Client: The target is a TolC family protein from Gammaproteobacteria: MVMSISVPLGTRRRSAYSVSEVDYELSALKSRREAQMLELNQELFGVYQQLRQAQLEVTSVRERQLPKAEQAMNQSRRGFEEGRFSYLALSQAQKTLFDLREREVESAALYLRLLVEADRLT

The starting antibody Fv, numbered sequentially along each chain, is: VH: EVQLVESGAEVKKPGSSVKVSCKASGGNFNRYIFSWVRQAPGQGLEWMGGIDPLFGTVNYAQKFQGRVTITADRSTSTVYMELSGLRSEDTAVYYCARGPVIGLDTGFELWGRGTLVTVSS VL: QSVLTQPPSASGTPGQRVTISCSGSSSNIGDFYVYWYQQLPGTAPKLLIYRNNNRPSGVPDRFSGSKSGTSASLAISGLRSEDEADYYCATWDDPLDAWVFGGGTKLTVL

Predicted structure:
Amino acid sequence: MVMSISVPLGTRRRSAYSVSEVDYELSALKSRREAQMLELNQELFGVYQQLRQAQLEVTSVRERQLPKAEQAMNQSRRGFEEGRFSYLALSQAQKTLFDLREREVESAALYLRLLVEADRLT
Amino acid sequence: EVQLVESGAEVKKPGSSVKVSCKASGGNFNRYIFSWVRQAPGQGLEWMGGIDPLFGTVNYAQKFQGRVTITADRSTSTVYMELSGLRSEDTAVYYCARGPVIGLDTGFELWGRGTLVTVSS
Amino acid sequence: QSVLTQPPSASGTPGQRVTISCSGSSSNIGDFYVYWYQQLPGTAPKLLIYRNNNRPSGVPDRFSGSKSGTSASLAISGLRSEDEADYYCATWDDPLDAWVFGGGTKLTVL
């Protein structure tokens, strides 16, 4: 890693040269710390963005999609039992509900993992 | 233990404001959505609004829009509800209640004991 | 007027099965999960049923919930004197963008 921004002119004497070298190292350390802080802040922002997205997905699946899919599946089951629908129609409604429950579990798990990651970074 | 404790009973004059606090203990405050629900004497439950403390996102029931303010202080694990322009019909027990952030799943799984706000002239 | 309609009262004797209805619309009960709350006299509400028909830990299996179309029902079998309470249904309502509660049903155990 190149840490120097400028090089002081020569050496006036050994102690002055030593002070000049320390100044370079301090400036390099400060620049490295600032880069590390920026990277950490970017990582935290990334985790928060993913957390927000996972929350919205879980909420949409749980609040809006699952209740409707469960109602539709119950109607399809009732229709199949009454002889109005084929088993294929019931099977398709069941698959839709299963796929949504799988999405619910996956997105909820992701949300919880991101919560833990956010807690770790703060 | 896991509980919600509201501030004490208050008596207010019409036209004034009240601010009720709800201290949450036990568990991770940021993993819950907190709501305020009120109950007038002899009447049913009425949702006023809720807050997600992690993101600071609030939702208010339309009936209370413009009169209610819900805030959260994550450092003290406390949620607040301020209701302005008080009228006699605002006399009620005010409950705080919570559910998991990803859990419209369980509704209001934990309730405080409620605090009575009386508005009298 | 409550968006969700419940009978104002219900009654039964110990051991009986009682049901409490909750009527709404497609924009609430039809599209969203239904929840039931029990409120014993002088106490805060307590979650009894979530997501139409699930019981939290500690709620006896004699309490059950169901939903059909735009209506929901709470059933209590083996009725006991300690079941005397107010019962509220609740769900989300899209037009109001809010949680809505039924008006409550006062259950008396004779």

Consultant: Every structure and outcome here is a model's prediction, untested by experiment.

Client: What happens to binding with heavy-chain D52F + light-chain Y33K?

Consultant: It probably deteriorates sharply. Heavy-chain Asp52 hydrogen-bonds to target Gln55, while light-chain Tyr33 rests on target Leu66, Pro67 and Glu70 and hydrogen-bonds to that glutamate. The variant has no reliable pose, and either substitution could be responsible.

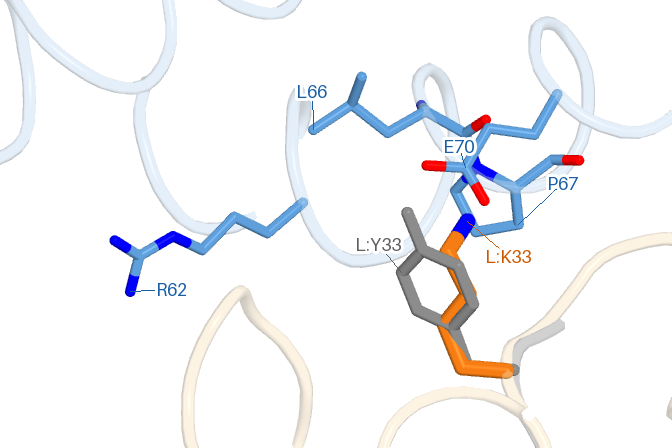
Light-chain Y33K, overlaid on the earlier pose, with the old side chain gray, the new one orange and target Arg62, Leu66, Pro67 and Glu70 blue. Here and below, any dashes link polar atoms that lie close in one sampled model; the text goes by what most predictions agree on, which may be fewer bonds.

Client: Does heavy-chain D105L cost us anything?

Consultant: No, it gains predicted binding and gives us a new working design. Asp105 lay against target Arg62, whereas leucine has no lasting contact, so contacts don't explain the gain. Removing a negative charge near target Glu104 may help.

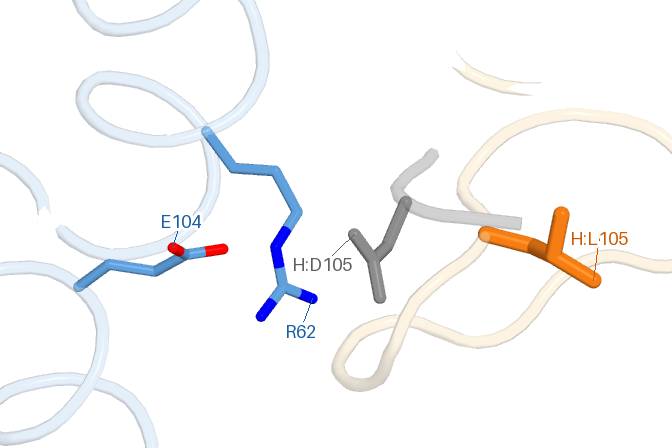
Heavy-chain D105L with target Arg62 and Glu104.

Client: I'm worried heavy-chain T57W + G103D might wreck binding. Should I be?

Consultant: Yes, binding is predicted to worsen greatly. Thr57 only grazes target Arg52, and Gly103 makes a backbone hydrogen bond to target Arg62. No dependable pose emerges, so crowding by either larger residue is only a guess.

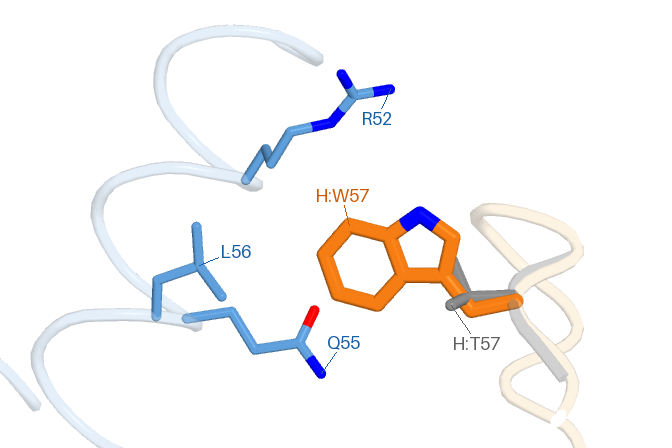
Heavy-chain T57W with target Arg52, Gln55 and Leu56.

Client: With heavy-chain I102V + L104P, does the binder become less sticky?

Consultant: No, it is predicted to become stickier, and we keep both. Val102 retains isoleucine's contacts with target Val58, Tyr111 and Leu112 and adds Ala108, a largely hydrophobic patch suited to a branched nonpolar residue. Neither residue at heavy-chain 104 steadily touches the target, though proline may stiffen the loop.

Elsewhere, heavy-chain Arg31 gains target Leu112 and heavy-chain Leu54 gains target Leu115. Light-chain Arg51 loses an unfavorable approach to target Arg62, while light-chain Gly69 loses its backbone bond to target Gln71. The credit can't be divided between the substitutions.

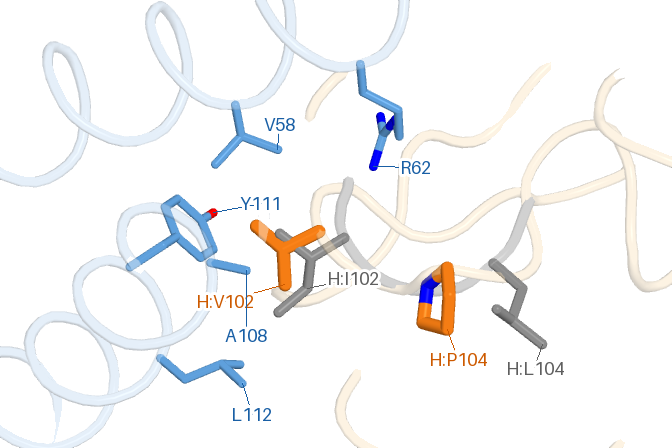
Heavy-chain I102V + L104P with target Val58, Arg62, Ala108, Tyr111 and Leu112.

Client: Does heavy-chain I33T + light-chain D31A + Y33L improve binding, or is it a liability?

Consultant: It's a major predicted liability. Heavy-chain Ile33 only brushes target Gln55, but light-chain Asp31 lies against target Lys68 and light-chain Tyr33 covers target Leu66, Pro67 and Glu70. Losing the acid or the ring could matter, but without a trustworthy pose the cause stays open.

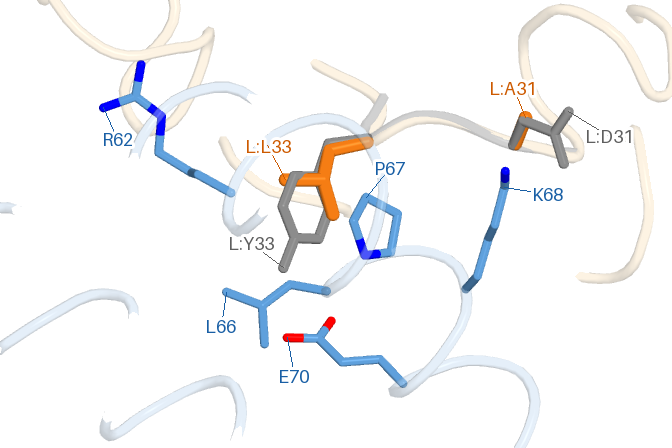
Light-chain Y33L + D31A, overlaid on the earlier pose, with target Arg62, Leu66, Pro67, Lys68 and Glu70.

Client: What happens with heavy-chain L54F + G99R + T106S?

Consultant: Binding probably improves, and this becomes the working design. Phe54 keeps target Tyr48 and Leu115 and also reaches Leu51. Arg99 forms a salt bridge with target Glu63, where glycine had no steady contact, and Ser106 eases away from target Arg62.

Heavy-chain Asn30 and Leu105 gain backbone bonds to target Tyr111 and Arg62, respectively. Light-chain Phe32 leaves target Glu63, and light-chain Arg51 stops packing on target Arg62, though their like charges are close again. The salt bridge is a plausible contributor, but its effect isn't isolated.

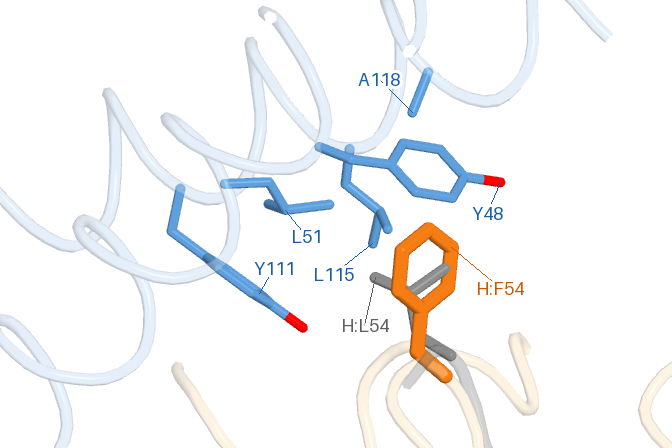
Heavy-chain L54F with target Tyr48, Leu51, Tyr111, Leu115 and Ala118.

Client: Is there a cost to heavy-chain D52G + L105N?

Consultant: No, predicted binding holds, and the working design stays. Gly52 gives up the hydrogen bond to target Gln55, and Asn105 the backbone bond to target Arg62. Heavy-chain Arg31 and Phe55 also lose some packing. Heavy-chain Thr57 settles onto target Arg52 and Gln55, and heavy-chain Phe54 onto target Tyr111, perhaps compensating.

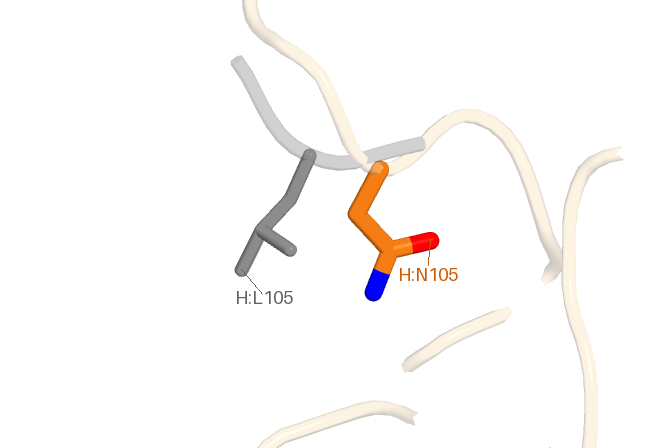
Heavy-chain L105N, with no target residue close enough to draw.

Client: Should I worry about heavy-chain R31G?

Consultant: No, it seems to leave predicted binding alone, so Arg31 stays. Arginine packs against target Leu112 and Leu115, while glycine merely skims Tyr111 and Leu115. Heavy-chain Asn30 also loses its bond to target Tyr111. These contacts apparently contribute little.

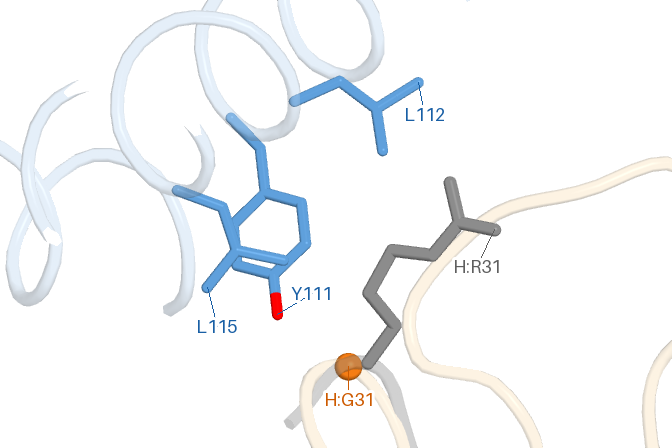
Heavy-chain R31G with target Tyr111, Leu112 and Leu115.

Client: Is the heavy-chain F54Y + L105I variant less sticky?

Consultant: No, it is expected to be about equally sticky, and we keep neither. Tyr54 covers the same target Tyr48, Leu51 and Leu115. Ile105 preserves the bond to target Arg62, which uses the backbone and so needn't depend on leucine.

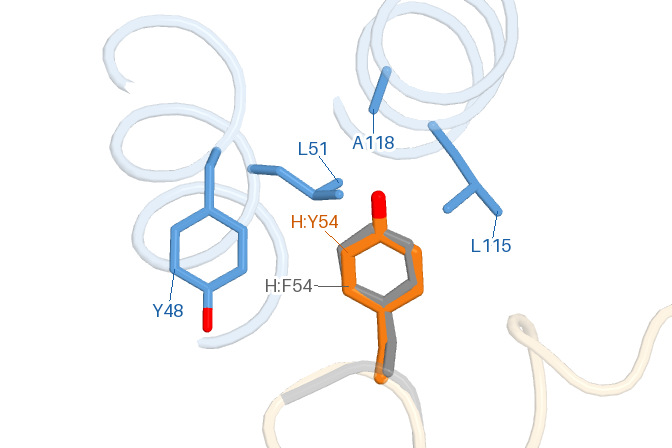
Heavy-chain F54Y with target Tyr48, Leu51, Leu115 and Ala118.

Client: Is heavy-chain G103S + light-chain D94N an improvement or a liability?

Consultant: It's a serious liability in the predictions. Heavy-chain Ser103 keeps the backbone bond to target Arg62, but light-chain Asn94 reduces a salt bridge with target Arg64 to a hydrogen bond. Backbone bonds from heavy-chain Asn30 and Leu105 and light-chain Gly69 also go, although light-chain Phe32 regains target Glu63. Lost charge pairing, a disturbed loop or both could explain it.

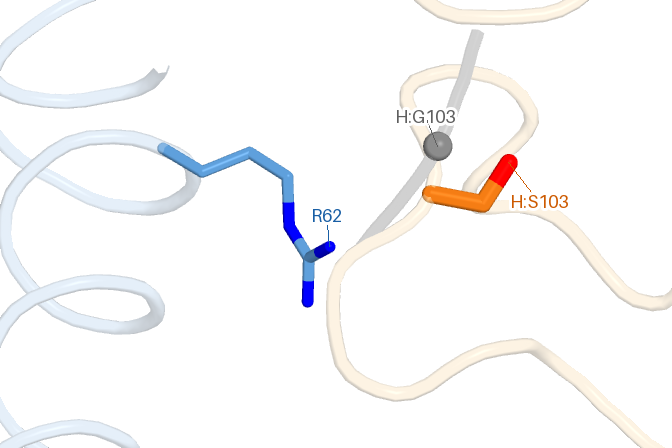
Heavy-chain G103S with target Arg62.

Client: How does binding respond to heavy-chain D52N + V101P + G103I?

Consultant: It probably falls steeply. Asp52 bonds to target Gln55, Val101 packs on target Gln55 and Tyr111, and both Val101 and Gly103 bond to target Arg62 through their backbones. No credible pose results. Proline restricts the backbone and isoleucine adds bulk, so either might distort this loop.

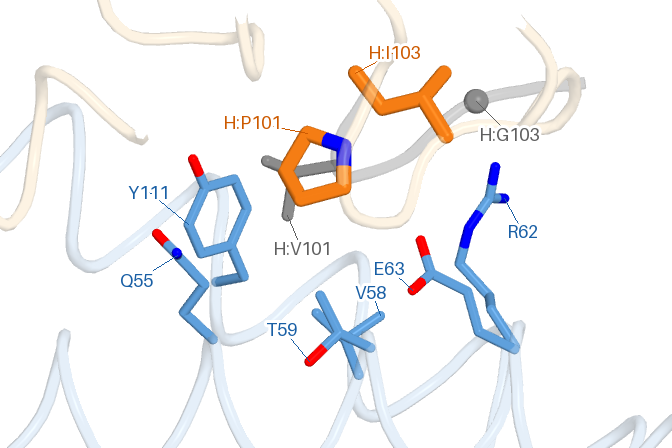
Heavy-chain V101P + G103I, overlaid on the earlier pose, with target Gln55, Val58, Thr59, Arg62, Glu63 and Tyr111.

Client: Do we lose anything with heavy-chain N30K + V101S + G103E?

Consultant: Yes, much predicted binding is lost. Lys30 gives up asparagine's contacts with target Tyr111 and Leu115. Ser101 loses valine's packing, and both it and Glu103 lose their backbone bonds to target Arg62. Heavy-chain Val102 picks up such a bond but leaves target Ala108 and Leu112, and heavy-chain Arg31 also leaves that leucine. The central loop seems to sit less snugly, with no single substitution clearly to blame.

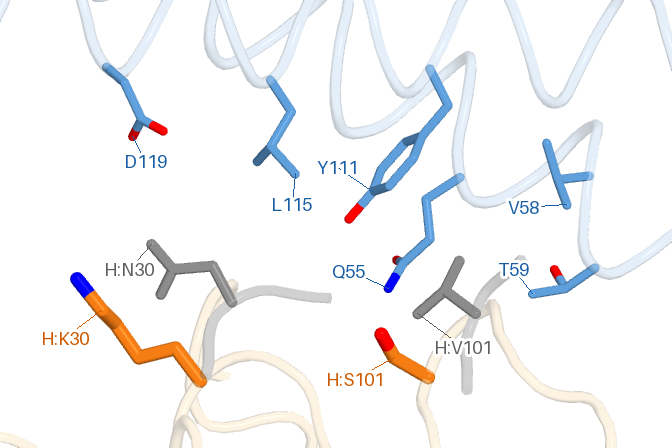
Heavy-chain V101S + N30K with target Gln55, Val58, Thr59, Tyr111, Leu115 and Asp119.

Client: Could heavy-chain R31T wreck binding?

Consultant: It looks unlikely: predicted binding is about unchanged, so Arg31 remains. Threonine trades arginine's packing on target Leu112 and Leu115 for glancing contact with Tyr111 and Leu115, and heavy-chain Val101 slips off target Gln55. As with glycine, a long side chain seems unnecessary here.

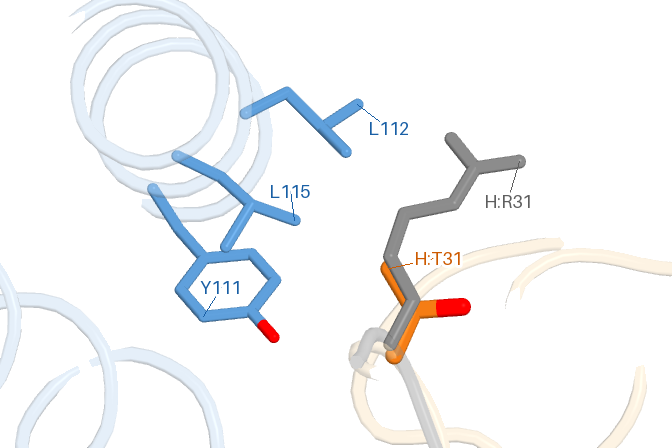
Heavy-chain R31T with target Tyr111, Leu112 and Leu115.

Client: Does light-chain Y33F make the binder less sticky?

Consultant: No, it is modelled as about equally sticky, and Tyr33 stays. Phenylalanine keeps the packing on target Leu66, Pro67 and Glu70 but loses the hydrogen bond to Glu70. The hydroxyl therefore looks dispensable.

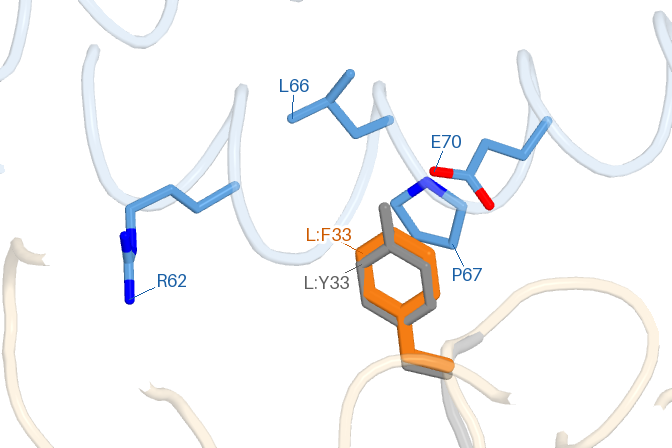
Light-chain Y33F with target Arg62, Leu66, Pro67 and Glu70.

Client: Does heavy-chain F54N help or hurt?

Consultant: Neither; it's predicted to be neutral, and we retain Phe54. The ring's packing on target Tyr48, Leu51 and Leu115 gives way to faint contact with Tyr48, Tyr111 and Leu115, and heavy-chain Val101 leaves target Gln55. A new hydrogen bond from heavy-chain Arg74 to target Tyr48 may compensate. This argues against crediting the ring alone for the gain at the step that introduced it.

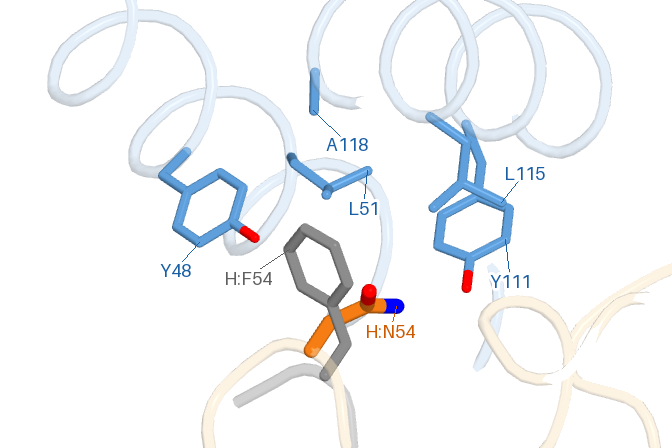
Heavy-chain F54N with target Tyr48, Leu51, Tyr111, Leu115 and Ala118.

Client: What happens with heavy-chain R31N + V102G + light-chain G30E?

Consultant: Binding probably deteriorates. Heavy-chain Gly102 loses valine's packing on target Val58, Ala108, Tyr111 and Leu112, and heavy-chain Asn31 keeps only target Leu115. Light-chain Glu30 loses glycine's faint touch on target Gln71. Backbone bonds from heavy-chain Leu105 and light-chain Gly69 disappear, while heavy-chain Asn28 gains a bond to target Asp119 and light-chain Phe32 regains target Glu63. Since heavy-chain 31 tolerates other substitutions, I suspect the emptied hydrophobic patch, though this step doesn't isolate it.

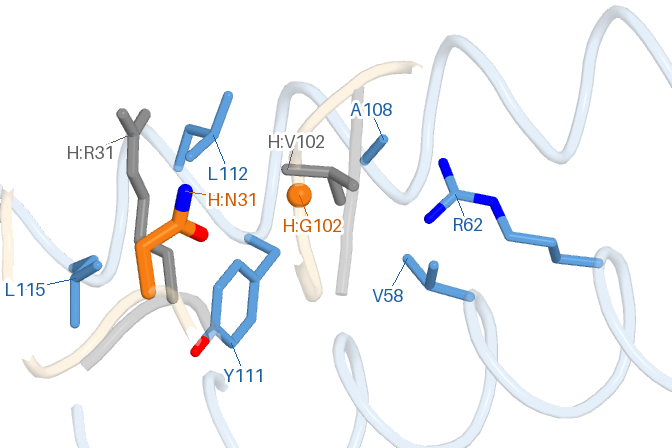
Heavy-chain V102G + R31N with target Val58, Arg62, Ala108, Tyr111, Leu112 and Leu115.

Client: Which design comes out best?

Consultant: The one carrying heavy-chain L54F + G99R + I102V + L104P + D105L + T106S, with the light chain unchanged. It is predicted to bind far better than the start, with a confidently modelled interface: VH: EVQLVESGAEVKKPGSSVKVSCKASGGNFNRYIFSWVRQAPGQGLEWMGGIDPFFGTVNYAQKFQGRVTITADRSTSTVYMELSGLRSEDTAVYYCARRPVVGPLSGFELWGRGTLVTVSS VL: QSVLTQPPSASGTPGQRVTISCSGSSSNIGDFYVYWYQQLPGTAPKLLIYRNNNRPSGVPDRFSGSKSGTSASLAISGLRSEDEADYYCATWDDPLDAWVFGGGTKLTVL

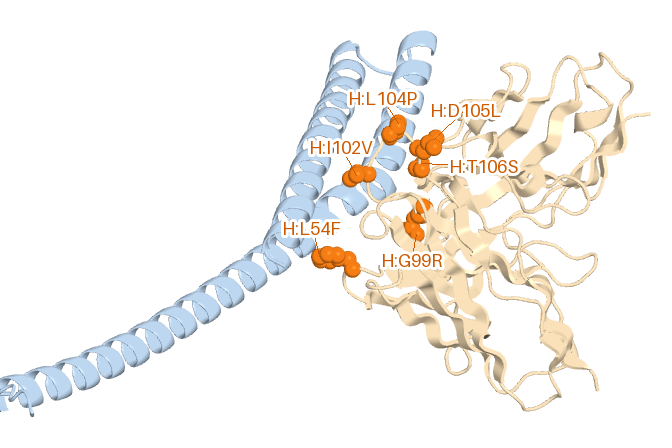
The final complex, with the target pale blue, the binder pale orange and side chains that differ from the start as orange spheres.

Client: What does this target want from a binder?

Consultant: The predictions favor a closely fitting heavy-chain CDR-H3 loop: valine at 101 against target Gln55 and Tyr111, valine at 102 in the hydrophobic patch, glycine at 103, and backbone bonds to target Arg62. Proline at 104 and an uncharged residue at 105 accompany gains.

Around that loop, they favor charge pairs from heavy-chain Arg99 to target Glu63 and from light-chain Asp94 to target Arg64, plus a ring at light-chain 33 over target Leu66 and Pro67. Heavy-chain Phe55 on target Leu51, Arg52 and Gln55, and light-chain Arg51 paired with target Glu104, also feature but are never varied. Heavy-chain 31 and 54 are tolerant.

They disfavor replacing heavy-chain Gly103 or Val101, stripping the side chain from heavy-chain 102, and removing the light-chain ring at 33 or charge at 94. Each warning comes from combined substitutions, so the individual blame remains an inference.